# Tuning a minibinder against YffB

The target was protein YffB from Burkholderiales.

Target sequence: MDEWQNRDMITLYGIPNCDTVKKARAWLDSQGLAYTFHNFKRQGVPLDRIPVWSQALGWERLINRQGMTWQKLTDKQKADAGKLAGAMALMQAESSVIKRPIVEWQDPITTTITLGFDTQTWSMQADELKDNERRASLAKAAG

Starting binder: QQSSERRKARIERMSDKEAEELMEFLEELLEELRSDGSSMSSSTRKFLIQELELYKEMLKPRLRQ

The two are predicted to dock like this:
């Protein structure tokens, strides 16, 4: 029971060698929060999640246009990424352009999607996730 | 395999409104992919279309008549 709830509540997407991702995972470990890590380089870019992330965050926010991977793209590749289909193809082909980590916080009531790592914001998210799980458990007991 | 099971579970958790909005988004994305105006390779285009059509088919049962 507890294993399912913890493991299913937080999914962190990124690249394991990224400093921000390493800090985020270390923070989750320090808080005793279980999570699933999705490694873009090993597991690919999940095409079924990009639409959901795009709706929550805006698809243009998913691409890091300030980094070296973006700067090395041809003008045609950059122009294609000005539309969602091209941006999706780019993210699939060059996962290093994706801003990271992307985090899905799934409680029994809702899913919240965040981008990046910030301890103050994440503390609030973790507390809300724990509170929502507790409320869901009390609601089941009350019938 | 595992990703398909998680995908089904996520679809089942959606509200009707979320599912409707996602379907509209997927339809727009698929239309954009089929209207070729990019340097995207034919194989990449086919792969993306196939994966998104599969997702769309899994989503259909959640939609209202």
């Amino acid at each position: 029971m507890d294993e399912w709830q913890n493991r299913d509540m937080i999914t962190l997407y990124g690249i394991p060698n990224c400093d921000t991702v390493k800090k985020a995972r270390a923070w989750l470990d320090s808080q005793g929060l279980a999570y699933t890590f999705h490694n873009f380089k090993r597991q690919g870019v999940p095409l079924d999640r990009i639409p959901v992330w795009s709706q929550a965050l805006g698809w243009e926010r998913l691409i890091n246009r300030q980094g070296m991977t973006w700067q090395k793209l041809t003008d045609k590749q950059k122009a294609d990424a000005g539309k969602l289909a091209g941006a999706m193809a780019l993210m699939q082909a060059e996962s290093s352009v994706i801003k990271r980590p992307i985090v899905e916080w799934q409680d029994p009531i809702t899913t919240t999607i965040t981008l990046g790592f910030d301890t103050q914001t994440w503390s609030m998210q973790a507390d809300e996730l724990k509170d929502n799980e507790r409320r869901a458990s009390l609601a089941k007991a009350a019938g | 395999q595992q990703s398909s099971e998680r995908r089904k579970a996520r679809i089942e958790r959606m509200s009707d409104k979320e599912a409707e909005e996602l379907m509209e988004f997927l339809e727009e994305l698929l239309e954009e992919l089929r209207s070729d105006g990019s340097s995207m390779s034919s194989s990449t285009r086919k792969f993306l279309i196939q994966e998104l059509e599969l997702y769309k088919e899994m989503l259909k049962p959640r939609l209202r008549q």

Every structure here was computed rather than measured, so please take each effect on binding as a prediction.

## Step 1: R10L/L22F/E32F

Predicted binding deteriorated sharply after R10L/L22F/E32F. In the starting binder, R10 formed a salt bridge with target E104, L22 lay against target P51 and V52, and E32 hydrogen-bonded to the target's A85 backbone. The variant could not be placed reliably, so we cannot say which change mattered.

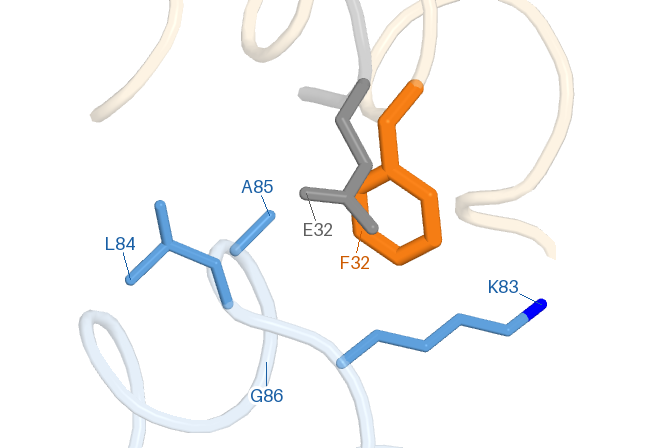
Here is E32F near target K83, L84 and A85, with the old side chain gray, the new one orange and target residues blue. The close-ups each come from a single predicted structure, whose polar contacts are dashed; a bond that most other predictions lack is treated as absent in the text.

## Step 2: L33Y/M40I/Y55W

As for L33Y/M40I/Y55W, the binder ended up binding far worse in the prediction. Its new Y33 gained a hydrogen bond to the target's A85 backbone, but W55 lost tyrosine's bond to the target's D48 backbone. The binder also shifted, perhaps to accommodate the larger rings, and its R7 left target D48.

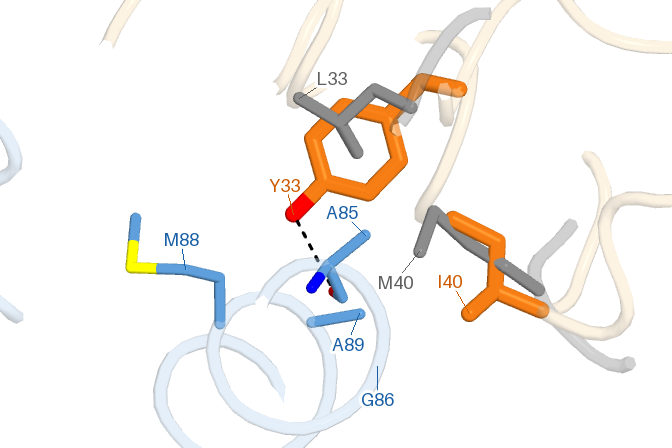
We see M40I and L33Y beside target A85, M88 and A89.

## Step 3: R6K/L29A/S39I

With R6K/L29A/S39I, the complex was expected to be much less stable. Binder K6 gained a salt bridge to target D8, but A29 no longer reached target A85 or M88, and I39 gave up serine's hydrogen bonding with target D80. These effects could not be separated.

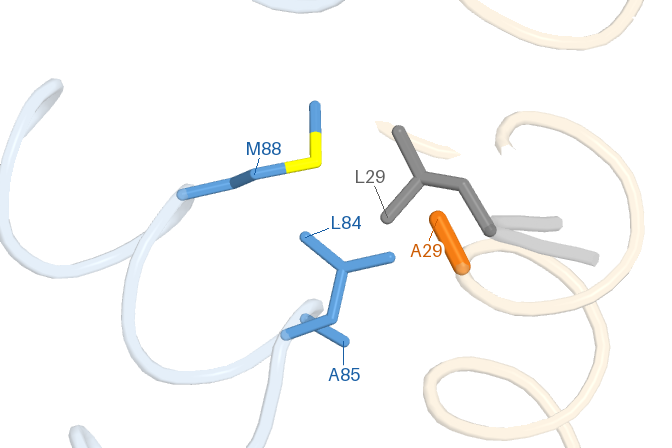
This is L29A with target L84, A85 and M88.

## Step 4: R7L/L48A

Put simply, R7L/L48A made the modelled binder stick far less tightly. It removed the charge that paired with target D48 and trimmed a leucine resting on target L47 and A89. No dependable bound arrangement emerged.

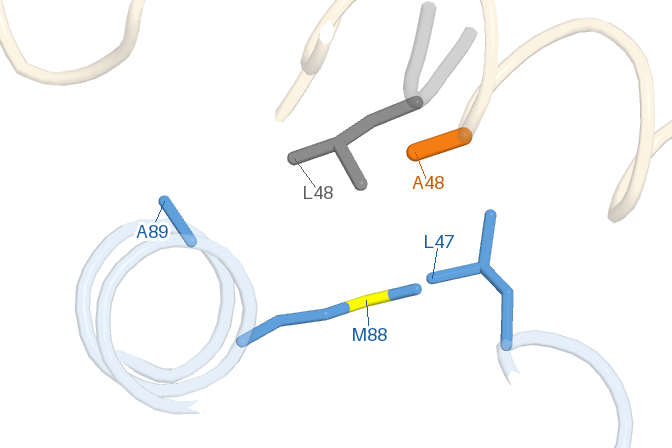
L48A appears beside target L47, M88 and A89.

## Step 5: E21I/L33G/Y55L

The E21I/L33G/Y55L variant's predicted affinity decreased. The binder sat differently, with I21 against target P51, V52 and Q55, while its positions 33 and 55 lost steady contact. Glycine may also have loosened the second helix.

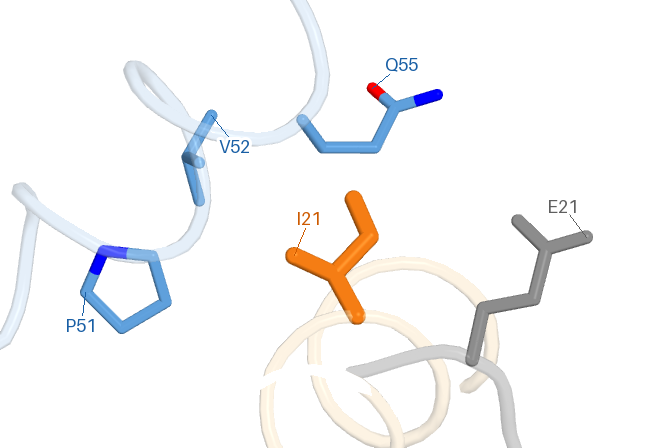
Here E21I is drawn with target P51, V52 and Q55.

## Step 6: R10A/E21D/L29V

Computed binding weakened after R10A/E21D/L29V. Binder D21 and V29 kept their predecessors' partners, whereas A10 lost the hydrogen bond to target Y13 and the salt bridge to target E104. That made the shortened side chain at position 10 a plausible cause.

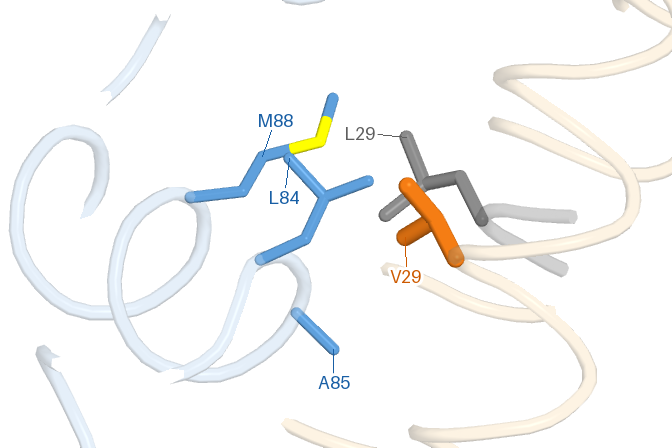
L29V is shown against target L84, A85 and M88.

## Step 7: R10M/E32Q

As for R10M/E32Q, the binder was predicted to bind worse. Its Q32 still hydrogen-bonded to the target backbone. Its M10 touched target R49, V52 and T111 but replaced none of arginine's polar bonds, suggesting that packing alone was a poor substitute.

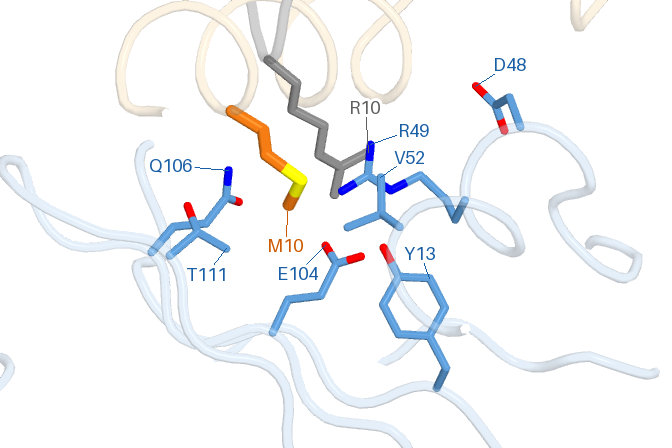
We see R10M among target Y13, R49, V52, E104 and T111.

## Step 8: R13K/F25W/M40I

Once the binder acquired R13K/F25W/M40I, the modelled complex was less stable. Binder K13 lost arginine's hydrogen bond to the target's D107 backbone, and W25 lost contact with target Q55. Extra packing by binder I40 on target A85 and G86 apparently did not compensate.

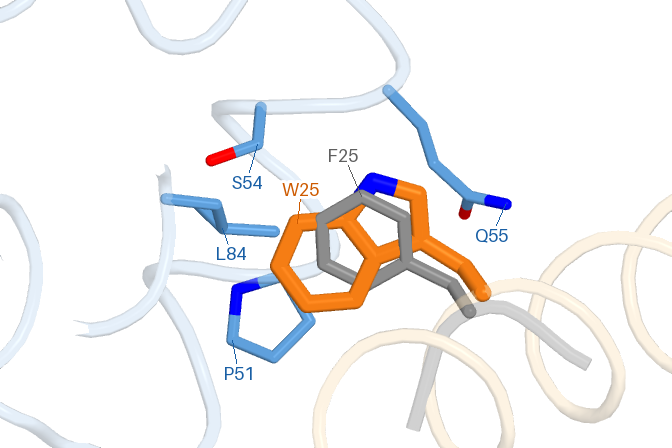
This is F25W beside target P51, S54, Q55 and L84.

## Step 9: L22R/L26H

In short, L22R/L26H greatly loosened the predicted grip. Both binder leucines had covered target P51, and the variant found no convincing placement. Charged or polar side chains probably suited that nonpolar ring poorly. The starting design remained the current lead.

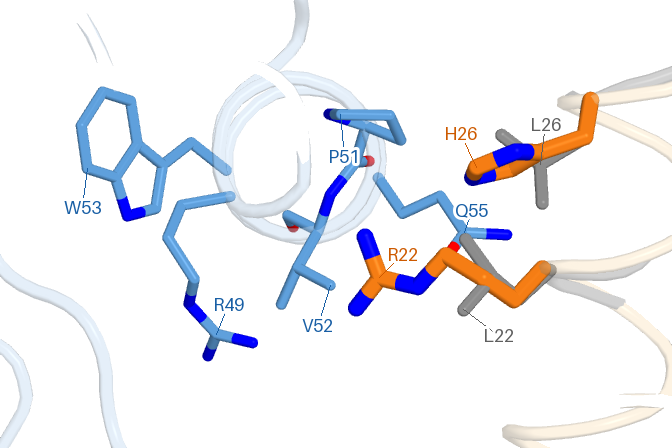
L22R/L26H is laid onto the earlier design's pose, near target P51, V52 and Q55.

## Step 10: R6V/L22I/L29A

The R6V/L22I/L29A variant's predicted affinity increased, and it became the current lead. In the binder's second helix, I22 kept target P51 and V52 and added Q55. Binder A29 touched only target L84, but its neighbors F25 and E28 now reached target M88 and L84, respectively, perhaps offsetting the smaller side chain. Binder V6 lost arginine's hydrogen bond to target T11. Notice that L29A also appeared in step 3, where different companions gave the opposite outcome.

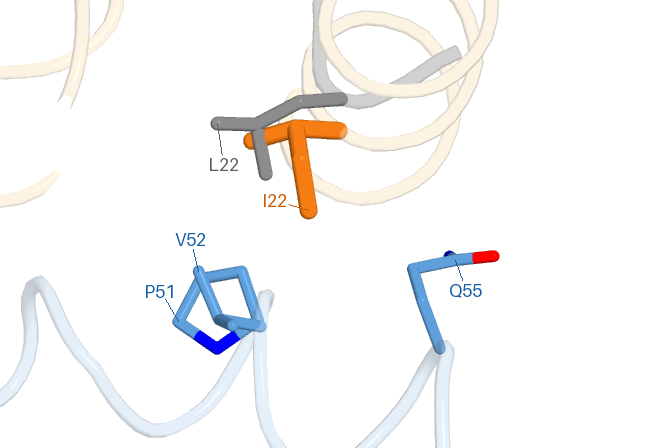
Here is L22I with target P51, V52 and Q55.

## Step 11: E18Q/Y55L

Predicted binding after E18Q/Y55L remained comparable, so neither mutation was kept. Binder Q18 only grazed target V52 and Q55. Binder L55 still leaned on target D48 without tyrosine's hydrogen bond, suggesting that this bond was dispensable here.

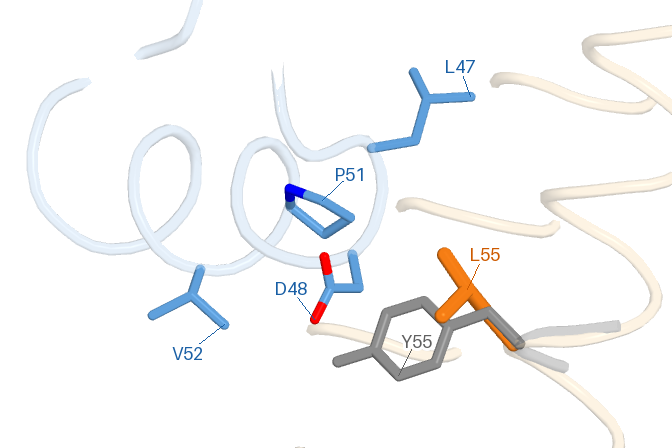
Y55L appears near target L47, D48 and P51.

## Step 12: Q2K/L48A

With Q2K/L48A, the binder ended up with far worse computed binding, and its placement was uncertain. Its Q2 had made no lasting contact, while its L48 had rested on target L47 and A89. Together with step 4, this pointed to the missing leucine, although L48A was never tried alone.

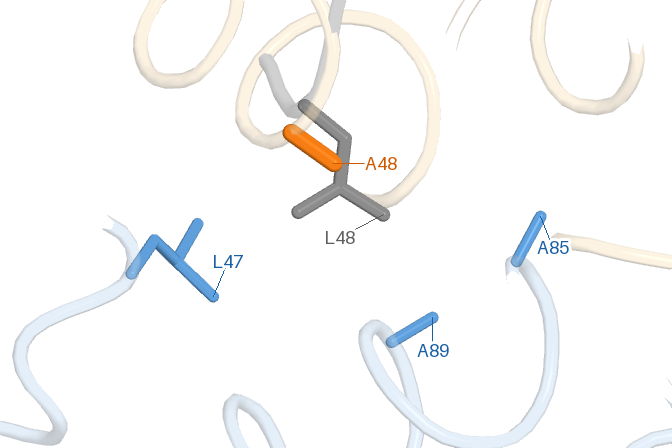
We see L48A with target L47, A85 and A89.

## Step 13: E21L/S39W

Given E21L/S39W, the complex was expected to be far less stable. Yet binder L21 still touched target Q55, and W39 kept a hydrogen bond to target D80 while reaching target G86 and A89. The contacts did not explain this result.

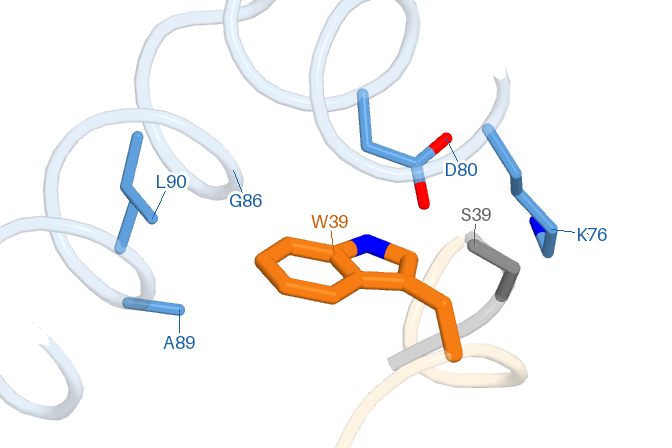
This is S39W near target D80, G86 and A89.

## Step 14: L26I/L33M/F47A

Put simply, L26I/L33M/F47A made the binder stick less tightly in the prediction. Its I26 stayed on target P51 and its M33 added target M88. In the third helix, however, A47 lost phenylalanine's contacts with target L47 and Q92, which may have outweighed that gain.

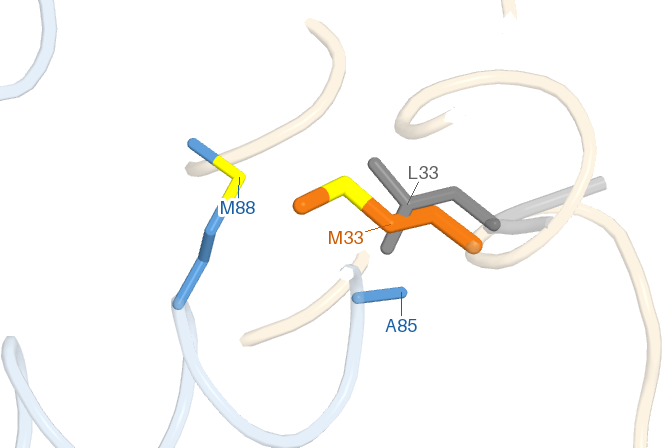
L33M is drawn beside target A85 and M88.

## Step 15: R10Y/L48M

The R10Y/L48M variant's computed affinity was maintained, and the current lead stood. Binder Y10 hydrogen-bonded to target E104 and lay against target W4, R49 and Q106, while binder M48 met target M88 and A89. Each plausibly preserved something useful: polar reach at position 10 and nonpolar bulk at 48.

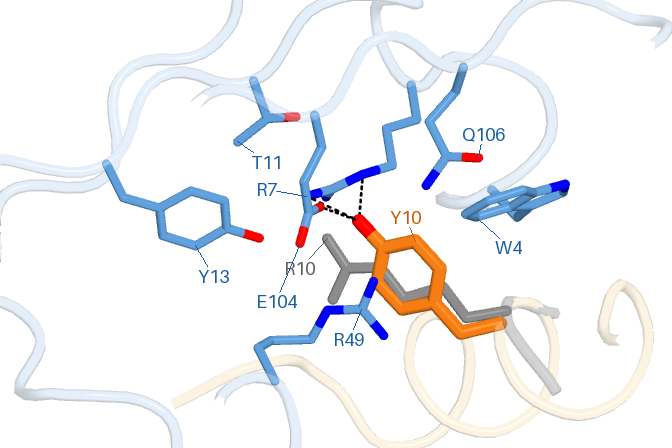
Here is R10Y among target W4, R49, E104 and Q106.

## Step 16: F25V/S39L

Predicted binding improved after F25V/S39L, making this the current lead. Binder V25 touched only target P51 and Q55, a smaller patch than phenylalanine had covered, and L39 traded a hydrogen bond with target D80 for packing. Binder E21 and the S38 backbone gained hydrogen bonds to target Q55 and K76, respectively, while binder R10 lost its salt bridge to target E104. The benefit may have come from this resettling, and neither mutation could be credited alone.

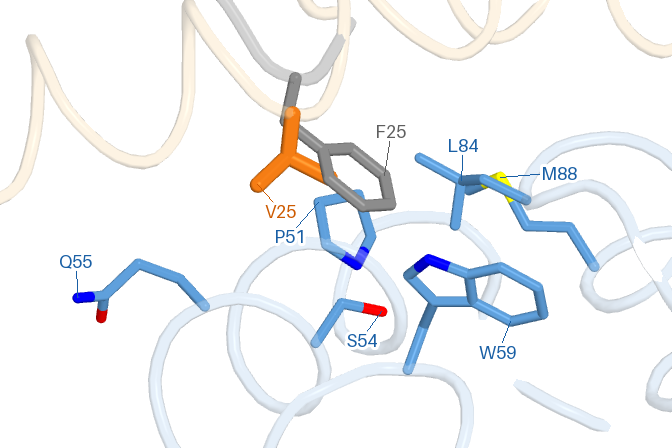
F25V appears with target P51, Q55, W59, L84 and M88.

## Step 17: R7M/S43K

As for R7M/S43K, the binder was predicted to bind about as well as before, and neither mutation was kept. Its M7 touched target D48 without the salt bridge, so that charge seemed unnecessary here. Binder position 43 had no steady contact either way.

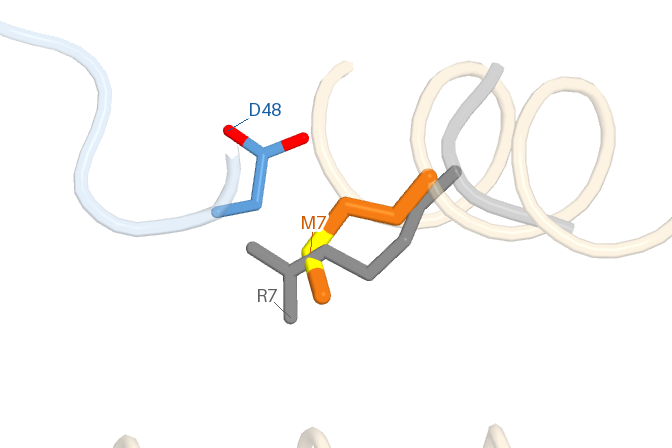
We see R7M next to target D48.

## What the predictions favored

The best design came from step 16 and carried R6V/L22I/F25V/L29A/S39L. It was predicted to bind far better than the start, with a confidently modelled interface.

Final binder: QQSSEVRKARIERMSDKEAEEIMEVLEEALEELRSDGSLMSSSTRKFLIQELELYKEMLKPRLRQ

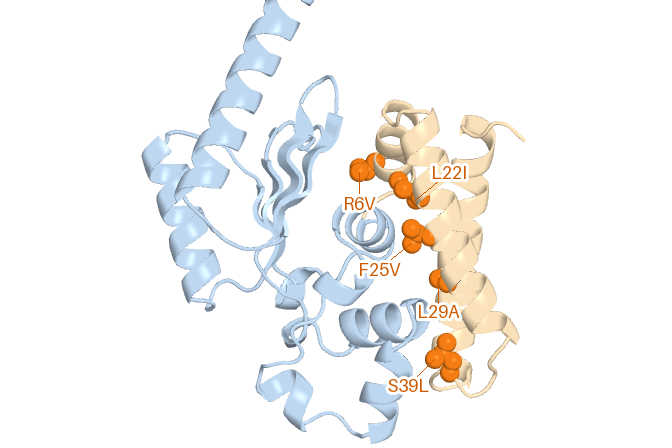
The whole final complex shows the target in pale blue, the binder in pale orange and the mutated side chains as orange spheres.

So what did YffB want? The predictions favored modest nonpolar side chains along the binder's second helix: I22, V25 and L26 over target P51 and V52, and A29 and L33 over target L84 and A85. On the third helix they favored larger ones, with binder F47, L48 and L52 covering target L47 and M88.

Around that center, they favored a long, hydrogen-bonding side chain at binder position 10, whose arginine finally paired with target D48. Binder E21, E32 and D36 supplied polar links to target Q55, the L84 and A85 backbone, and K83, respectively. In the binder's loop, L39 and M40 met target D80.

The predictions argued against alanine at binder positions 47 and 48, polar replacements at 22 and 26, and purely nonpolar ones at 10. Variants with tryptophan at 25, 39 or 55 also fared worse. Because mutations always came in groups, each of these preferences remained an inference.